An arginine sits on the tail of this target, just past a pair of valines, placing a long, positively charged side chain beside a hydrophobic strand. The protein is 1857_t:CDS:1 from Diversisporales, possibly just one domain of it, and the binder is a 114-residue nanobody. All structures and binding effects here come from computation, and none has been measured in a laboratory.

Target sequence: MYFRYINEEHPGITIEQITGKATELEVESCENISSVKRKFQDKEGIEPENQRLIFKDKPLDDKKMLSEYNIKNGDTLHLVVRLRGGSN

Starting nanobody: DVQLQESGGGLVQAGGSLRLSCAASGSISSFFMMGWWRQAPGKEREFVARIDDDGDTELADSVKGRFTISIDSAENTLALQMNRLKPEDTAVYYCFAVDDGLYWGQGTQVTVSS

Modelled complex:
Amino acid sequence: MYFRYINEEHPGITIEQITGKATELEVESCENISSVKRKFQDKEGIEPENQRLIFKDKPLDDKKMLSEYNIKNGDTLHLVVRLRGGSN
Amino acid sequence: DVQLQESGGGLVQAGGSLRLSCAASGSISSFFMMGWWRQAPGKEREFVARIDDDGDTELADSVKGRFTISIDSAENTLALQMNRLKPEDTAVYYCFAVDDGLYWGQGTQVTVSS
């Protein structure tokens, strides 16, 4: 009936890895970069210490909020992931 | 600031080989990661290969078995050895490097004629 329930708007961003793989995350503008990395970890199993988040070719500081970088709903961030081998 | 300069591109017959090099302005061992992207006319950029600071590598499926990525510590360069080239490998090849940010080279043209 209703399209996605009107009260379930999910502001989101796309995380595009250097390999071209894209992952959508639900985020809030007041959310800091470390929280985004943990959400990515929850979805993809990569520890935040192995993540480098980049927006418009600039590195993102873990302690800053998305809004401080003017990152908006629907924006794409680039993620560079260190290859650590093996999964546990 | 990091400056990257590609070289080694050119025209080559299908089945041939080329070796691309990427010179960096700083010590190449200090990067978190380096690698190569390529972009053919009218297409989006495509990942080719990467190498991490601990030496681990990843290559795109389309080039596995044909391309090799390596670091030449003596020359302070990143290299891409391209063997058994195909016309679909025709593209501008870009070196990239990551430390606290993402840096791009200017690109070098590789053209593979049939």

Residues are numbered sequentially along each chain, without an antibody numbering scheme. That arginine is target Arg82, and in the starting model it forms salt bridges with Asp53 and Asp54 in the binder's CDR2 loop. CDR1 lies against target Val80, CDR3 reaches target Ile54 and Pro59, and the framework meets target Ile18 and Thr19. Every mutation is in the binder, and each variant is built on and compared with the running best, initially the starting nanobody.

Problem: Binder Leu102 in CDR3 rests against target Ile54. What does p.Leu102Asp do?

Solution: Predicted binding is about the same, so the start remains the running best. The aspartate still meets Ile54, and its closeness to the like charge of target Asp57 carries no evident cost.

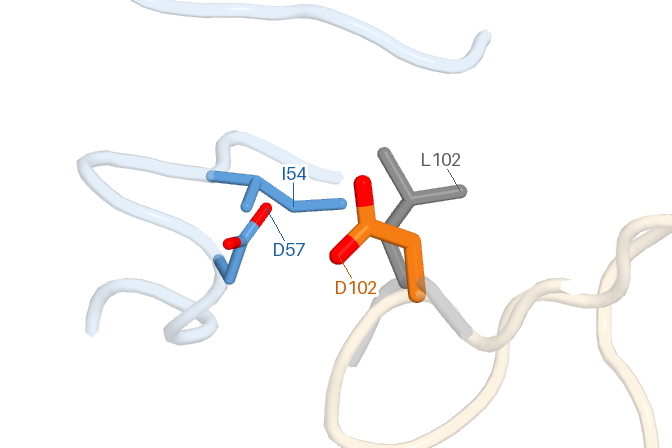
The p.Leu102Asp site beside target Ile54 and Asp57, with the old side chain gray, the new one orange and target residues blue. Here and below, any dashes link polar atoms that lie close in one sampled model; the text counts only contacts that most of the models share.

Problem: Binder Phe32 in CDR1 covers target Arg52, Val80, Val81 and Arg82, while Phe96 in CDR3 meets target Ile18. How does p.Phe32Leu + p.Phe96Ala fare?

Solution: The pair is predicted to impair binding and is dropped. The variant cannot be placed reliably on the target. Lost aromatic surface is a plausible cause, at either position or both.

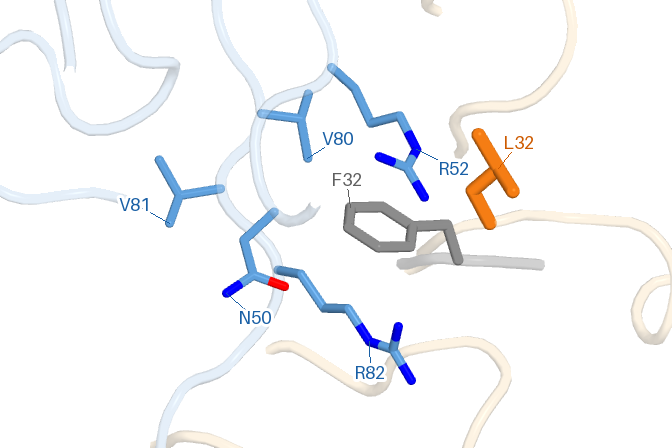
The p.Phe32Leu site with target Arg52, Val80, Val81 and Arg82.

Problem: Binder Asp56 in CDR2 lies against target Leu83. What follows from p.Asp56Leu?

Solution: Modelled binding is essentially unchanged, and the mutation is not kept. Leucine touches the same target residue, so a hydrophobic side chain alone seems to add little here.

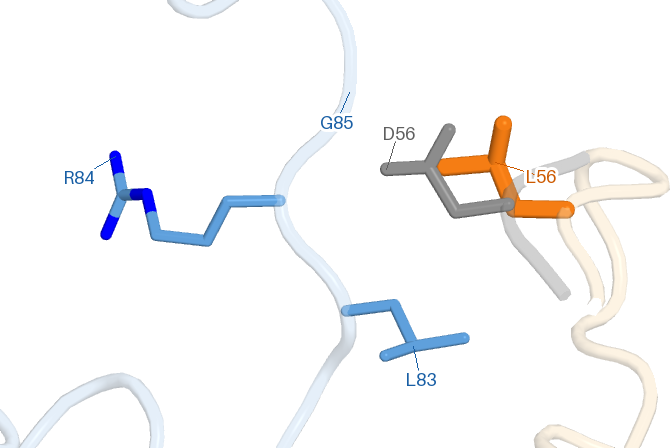
The p.Asp56Leu site with target Leu83, Arg84 and Gly85.

Problem: Binder Asp100 in CDR3 contacts target Pro59. Does p.Asp100Glu make a difference?

Solution: The prediction hardly moves, and Asp100 stays. The longer acid only grazes target Arg52 and Pro59, finding no firm partner.

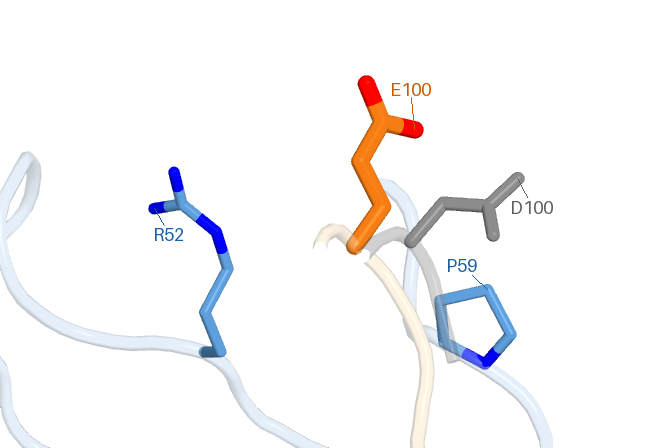
The p.Asp100Glu site with target Arg52 and Pro59.

Problem: In CDR2, binder Asp52 touches target Arg82 and Asp56 touches target Leu83. What comes of p.Asp52Gln + p.Asp56Met?

Solution: This variant is predicted to improve binding and becomes the running best. Gln52 lies against Arg82 and Leu83 and hydrogen-bonds to the Leu83 backbone. Met56 stretches along target Leu83, Arg84 and Gly85, though binder Phe32 loses target Val81. Longer, uncharged side chains probably follow the tail better, but this comparison cannot divide the credit.

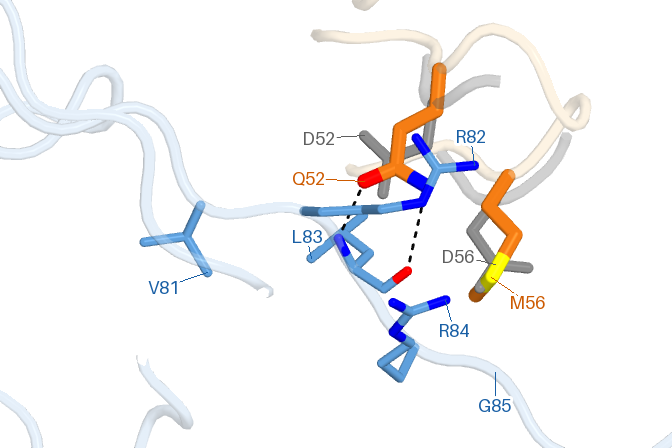
The p.Asp52Gln + p.Asp56Met sites with target Arg82, Leu83, Arg84 and Gly85.

Problem: Binder Asp99 in CDR3 hydrogen-bonds through its backbone to target Arg52. What is the effect of p.Asp99Glu?

Solution: The mutation is predicted to improve binding and joins the running best. Glutamate makes the same backbone bond, so the contacts do not explain the gain.

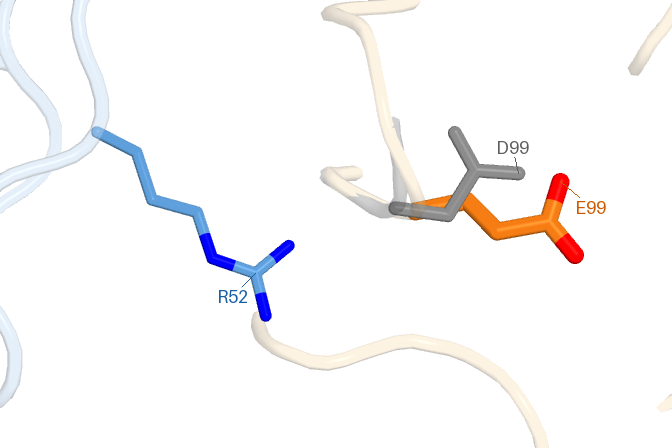
The p.Asp99Glu site with target Arg52.

Problem: Binder Met33 rests on target Val80, Thr57 brushes target Leu83, and Phe96 meets target Ile18. How does p.Met33Gln + p.Thr57Asn + p.Phe96Trp compare?

Solution: Together they are predicted to improve binding, and all three are carried forward. Gln33 keeps Val80 and adds a hydrogen bond to the target Val81 backbone. Trp96 stays on Ile18, while Asn57 remains marginal. The backbone of binder Phe32 also bonds to target Arg82, and binder Val98 gains target Ile54. The added hydrogen bonds or the larger ring may help, but no mutation is isolated.

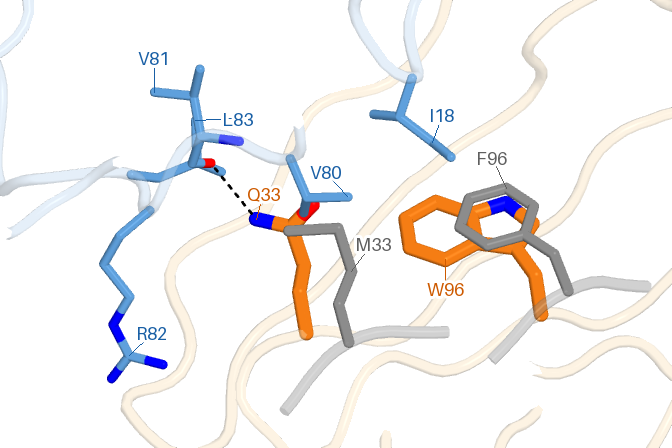
The p.Met33Gln and p.Phe96Trp sites with target Ile18, Val80 and Val81.

Problem: Binder Gln33 holds target Val80 and the Val81 backbone, Met56 follows target Leu83 to Gly85, and Asp100 touches target Pro59. What happens with p.Gln33Thr + p.Met56Asp + p.Asp100Trp?

Solution: The trio is predicted to impair binding severely and is discarded. No dependable pose emerges. Shorter side chains at 33 and 56 may fall short of their partners, or tryptophan may crowd the interface.

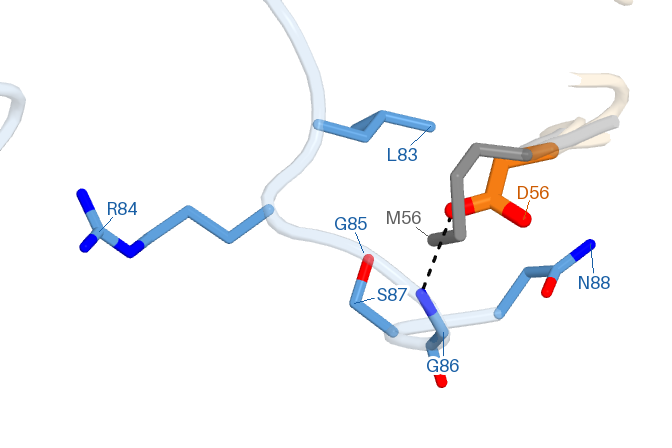
The p.Met56Asp site with the target tail from Leu83 to Asn88.

Problem: Binder Gln33 and Gln52 bond to the target backbone at Val81 and Leu83, respectively. Leu102 touches target Ile54 and shares a backbone-to-backbone hydrogen bond with target Asp57. Where does p.Gln33Val + p.Gln52Leu + p.Leu102Arg lead?

Solution: It is predicted to impair binding greatly, leaving the running best in place. The binding geometry is again uncertain. Valine and leucine cannot form side-chain hydrogen bonds, a possible cause, though the new arginine may contribute.

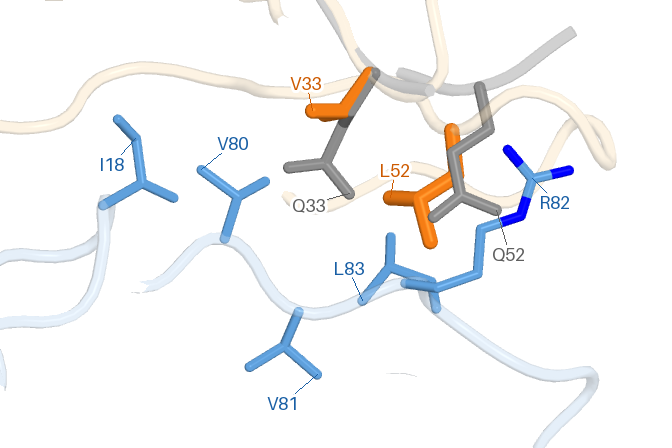
The p.Gln33Val and p.Gln52Leu sites, laid onto the running best's pose, with target Val80, Val81, Arg82 and Leu83.

Problem: Binder Gln52 sits against target Arg82 and Leu83, and Met56 spans target Leu83 to Gly85. What does p.Gln52Asp + p.Met56Asn do?

Solution: The combination is predicted to impair binding and is set aside. Asp52 keeps the glutamine's contacts, including its hydrogen bond, but Asn56 reaches only Leu83. Despite small gains elsewhere, target Arg82 loses its salt bridge with binder Asp54 and its bond to the binder Phe32 backbone, suggesting a looser hold on the tail.

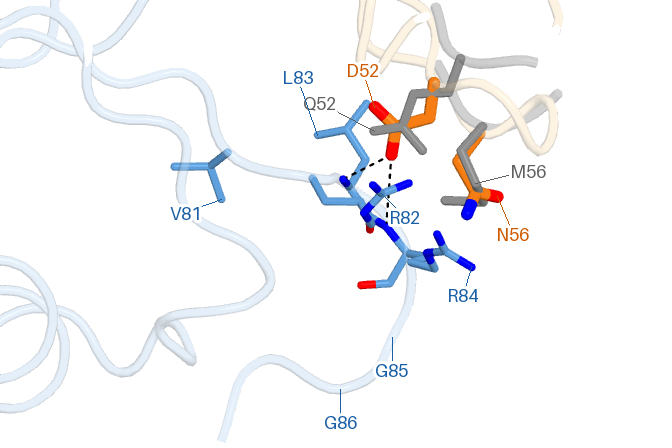
The p.Gln52Asp + p.Met56Asn sites with target Arg82, Leu83, Arg84 and Gly85.

Problem: Binder Phe32 now covers target Asn50, Arg52, Val80 and Arg82, while Gln52 and Met56 line the tail. How does p.Phe32Trp + p.Gln52Asp + p.Met56Asp fare?

Solution: This set is predicted to impair binding sharply and is not adopted. Trp32 adds target Val81 but lacks the backbone bond to Arg82. Both new aspartates contact only target Leu83, and binder Asp54 loses its salt bridge. Crowded negative charges in CDR2 or the bulkier ring could be responsible.

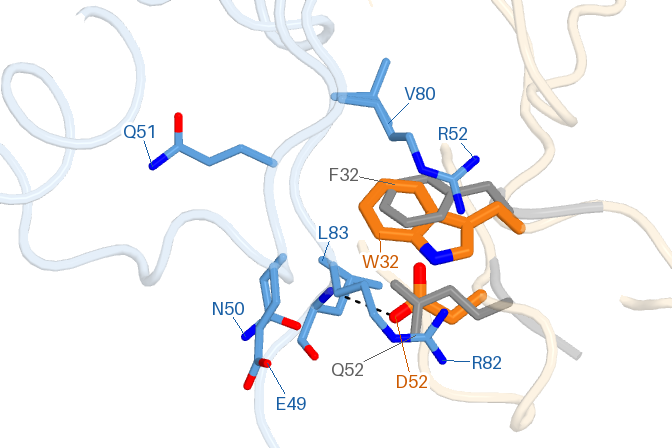
The p.Phe32Trp and p.Gln52Asp sites with target Asn50, Arg52, Val80, Arg82 and Leu83.

Problem: Binder Gly101 skims target Ile54, Asp57 and Pro59, and Leu102 engages Ile54 and the Asp57 backbone. What results from p.Gly101Asn + p.Leu102Ala?

Solution: The pair is predicted to impair binding heavily, so neither is kept. Asn101 settles on Pro59, but Ala102 scarcely reaches Ile54 or Asp57. Binder Trp37 loses its hydrogen bond to the target Ile18 backbone, and binder Asp54 its salt bridge. Since aspartate was tolerated at 102 earlier, the loop may need glycine's flexibility, or something larger than alanine.

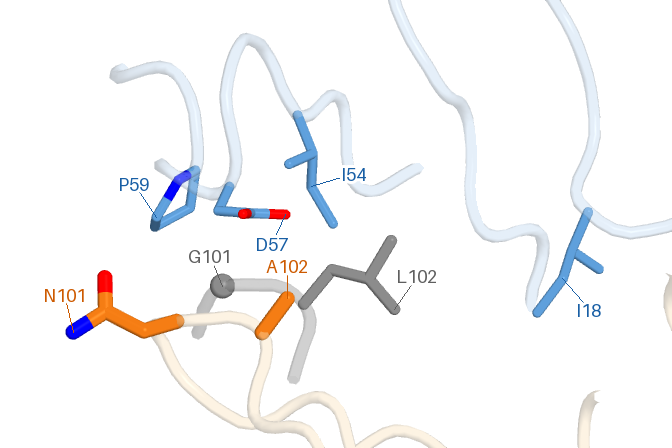
The p.Gly101Asn + p.Leu102Ala sites with target Ile54, Asp57 and Pro59.

Problem: Binder Arg50 in CDR2 touches target Ile18 and Leu83 and bonds to the target Val81 backbone. Binder Val98 rests on target Ile54 and Val80. What about p.Arg50Val + p.Val98Leu?

Solution: These are predicted to impair binding substantially, and the running best stands. Leu98 keeps its partners and adds target Arg52, whereas Val50 retains only a faint touch on Leu83. The lost arginine looks the likelier cause, though leucine is not cleared.

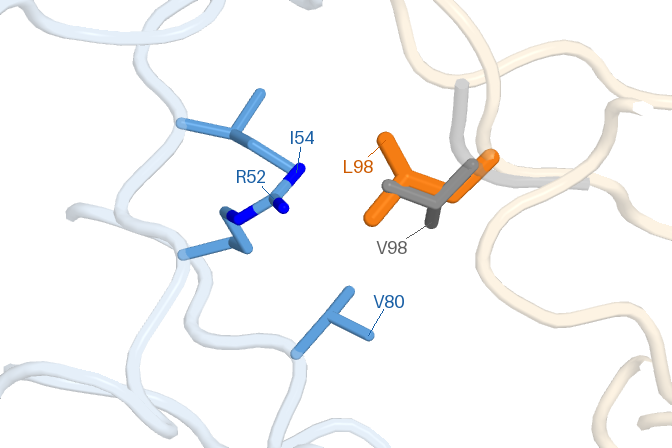
The p.Val98Leu site with target Arg52, Ile54 and Val80.

Problem: Binder Gln52 contacts target Arg82 and Leu83 and bonds to the latter's backbone. What does p.Gln52Asp do alone?

Solution: The reversion is predicted to impair binding, so glutamine stays. Aspartate preserves those contacts, yet binder Asp54 again loses its salt bridge to Arg82. In this background, another acid may unsettle its acidic neighbours. The result supports Gln52 in its own right, and shows that the earlier loss with p.Met56Asn need not reflect the asparagine.

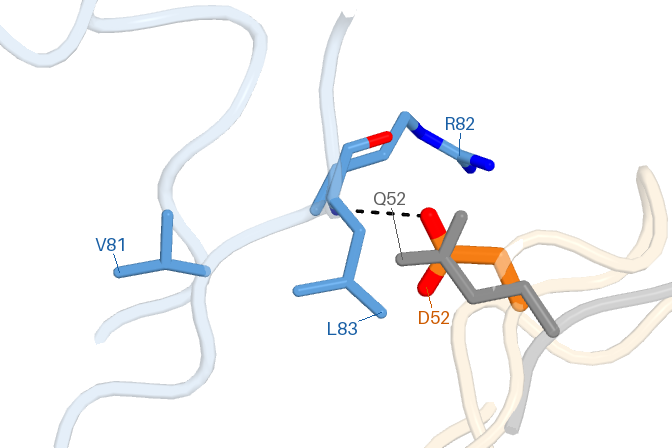
The p.Gln52Asp site with target Val81, Arg82 and Leu83.

Problem: Binder Phe32 and Gln33 both touch target Val80, and they bond to target Arg82 and Val81, respectively. How does p.Phe32Trp + p.Gln33Glu compare?

Solution: The variant is predicted to impair binding markedly and is dropped. Trp32 loses Val80 and the bond to Arg82. Glu33 keeps Val80 but not the bond to Val81, perhaps because a carboxylate cannot donate a hydrogen bond as an amide can. Binder Trp37 and Arg50 also part from target Ile18, suggesting a wider shift.

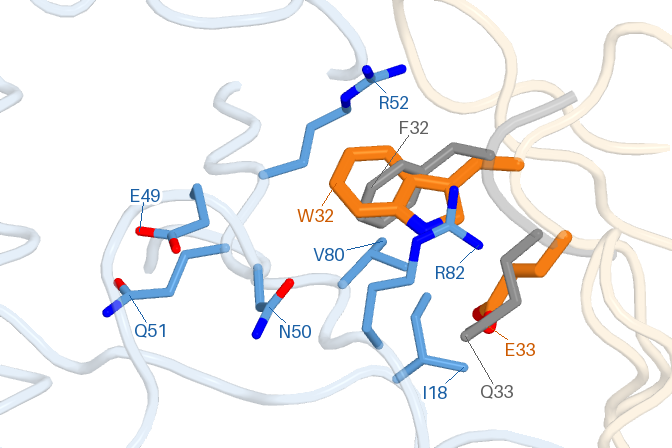
The p.Phe32Trp + p.Gln33Glu sites with target Ile18, Asn50, Arg52, Val80 and Arg82.

Problem: Binder Phe32 covers target Val80 and its surroundings, Trp96 meets target Ile18, and Val98 spans target Ile54 and Val80. What follows from p.Phe32Ser + p.Trp96Leu + p.Val98Thr?

Solution: The three are predicted to impair binding severely, and none is retained. Ser32 and Thr98 hydrogen-bond to target Arg52, but serine gives up the ring's packing, threonine loses Ile54, and Leu96 has no stable partner. The new polar bonds apparently cannot replace so much hydrophobic contact.

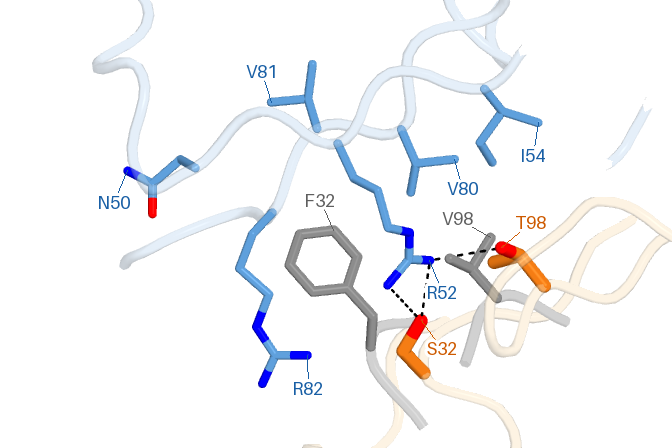
The p.Phe32Ser and p.Val98Thr sites with target Arg52, Ile54 and Val80.

Problem: Binder Trp96 lies against target Ile18. What is the effect of p.Trp96Met?

Solution: This single change is predicted to impair binding greatly, so tryptophan remains. Methionine only grazes Ile18, binder Trp37 loses its bond to that residue's backbone, and binder Val98 leaves target Ile54. A broad, rigid ring seems to support the neighbouring contacts as well as its own.

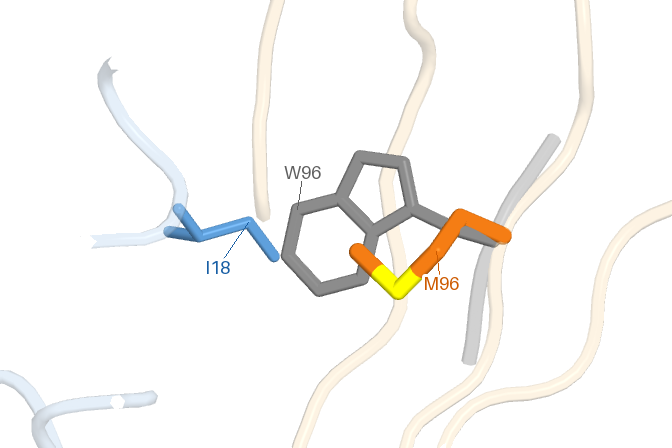
The p.Trp96Met site with target Ile18.

Problem: Binder Val98 sits against target Ile54 and Val80. What happens with p.Val98Arg?

Solution: Arginine is predicted to impair binding drastically and is not kept. The complex has no trustworthy pose, so the reason is tentative: a long, charged side chain probably fits poorly against these hydrophobic residues, with target Arg52 close by.

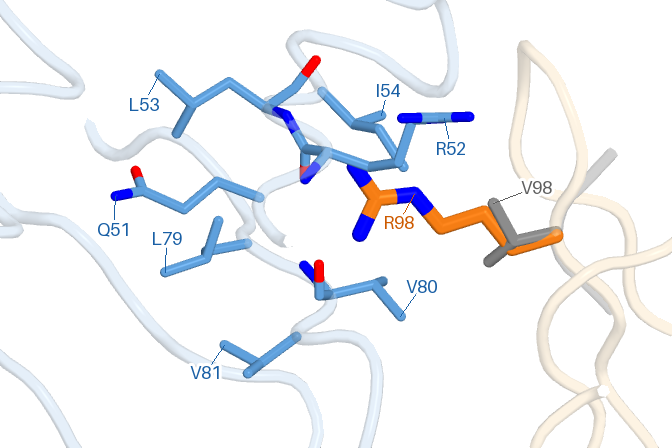
The p.Val98Arg site, laid onto the running best's pose, with target Arg52, Ile54 and Val80.

Problem: Binder Arg50 links target Ile18, Leu83 and the Val81 backbone. What does p.Arg50Leu do?

Solution: It is predicted to impair binding strongly, and arginine stays. Leucine keeps Leu83 but loses Ile18 and the hydrogen bond, while binder Phe32 loses its bond to target Arg82. As with valine, a shorter hydrophobic side chain apparently cannot match arginine's reach and bond-donating tip.

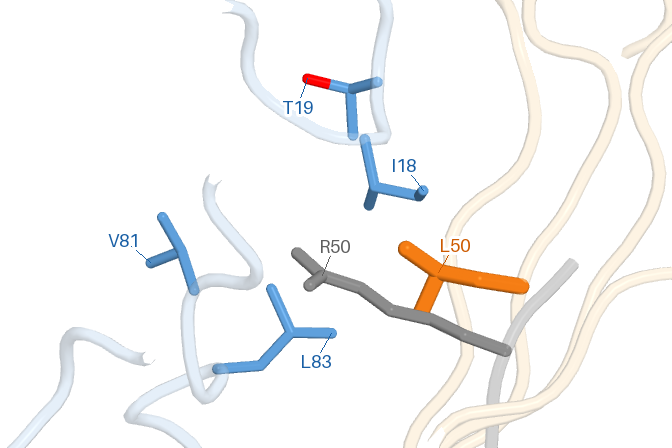
The p.Arg50Leu site with target Ile18, Val81 and Leu83.

The best design overall carries p.Met33Gln + p.Asp52Gln + p.Asp56Met + p.Thr57Asn + p.Phe96Trp + p.Asp99Glu. It is predicted to bind far better than the start, with a confidently modelled interface.

Final nanobody: DVQLQESGGGLVQAGGSLRLSCAASGSISSFFQMGWWRQAPGKEREFVARIQDDGMNELADSVKGRFTISIDSAENTLALQMNRLKPEDTAVYYCWAVEDGLYWGQGTQVTVSS

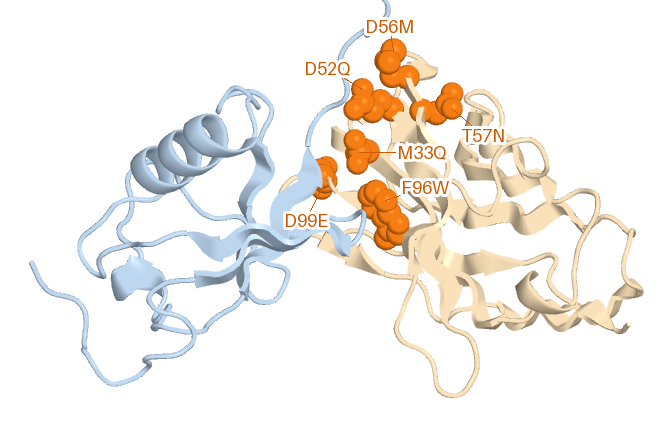
The whole final complex, with the target pale blue, the binder pale orange and side chains that differ from the start as orange spheres.

For this target, the predictions favor a binder that hydrogen-bonds along the backbone from Val81 to Leu83 while covering the hydrophobic side chains nearby. Single mutations give the clearest support to four binder residues: Arg50, reaching target Ile18 and Val81; neutral Gln52, beside target Arg82 and Leu83; aromatic Trp96, on target Ile18; and compact, hydrophobic Val98, against target Ile54 and Val80. Glutamate is also favored over aspartate at binder position 99, for unclear reasons.

Binder Phe32, Gln33 and Met56 belong to the favored arrangement too, on evidence from combined mutations. Binder Trp37 and Phe47 against target Ile18 and Thr19, and binder Asp53 and Asp54 against target Arg82, complete the modelled interface but were never varied. Binder positions 100 and 102 each tolerated a substitution in the starting design.

The predictions argue against shortening binder Arg50 to a hydrophobic residue, removing the ring at 96, putting arginine at 98 or returning an acid to 52. Every variant that replaced binder Phe32 or Gln33 also fared worse, so both are best left alone.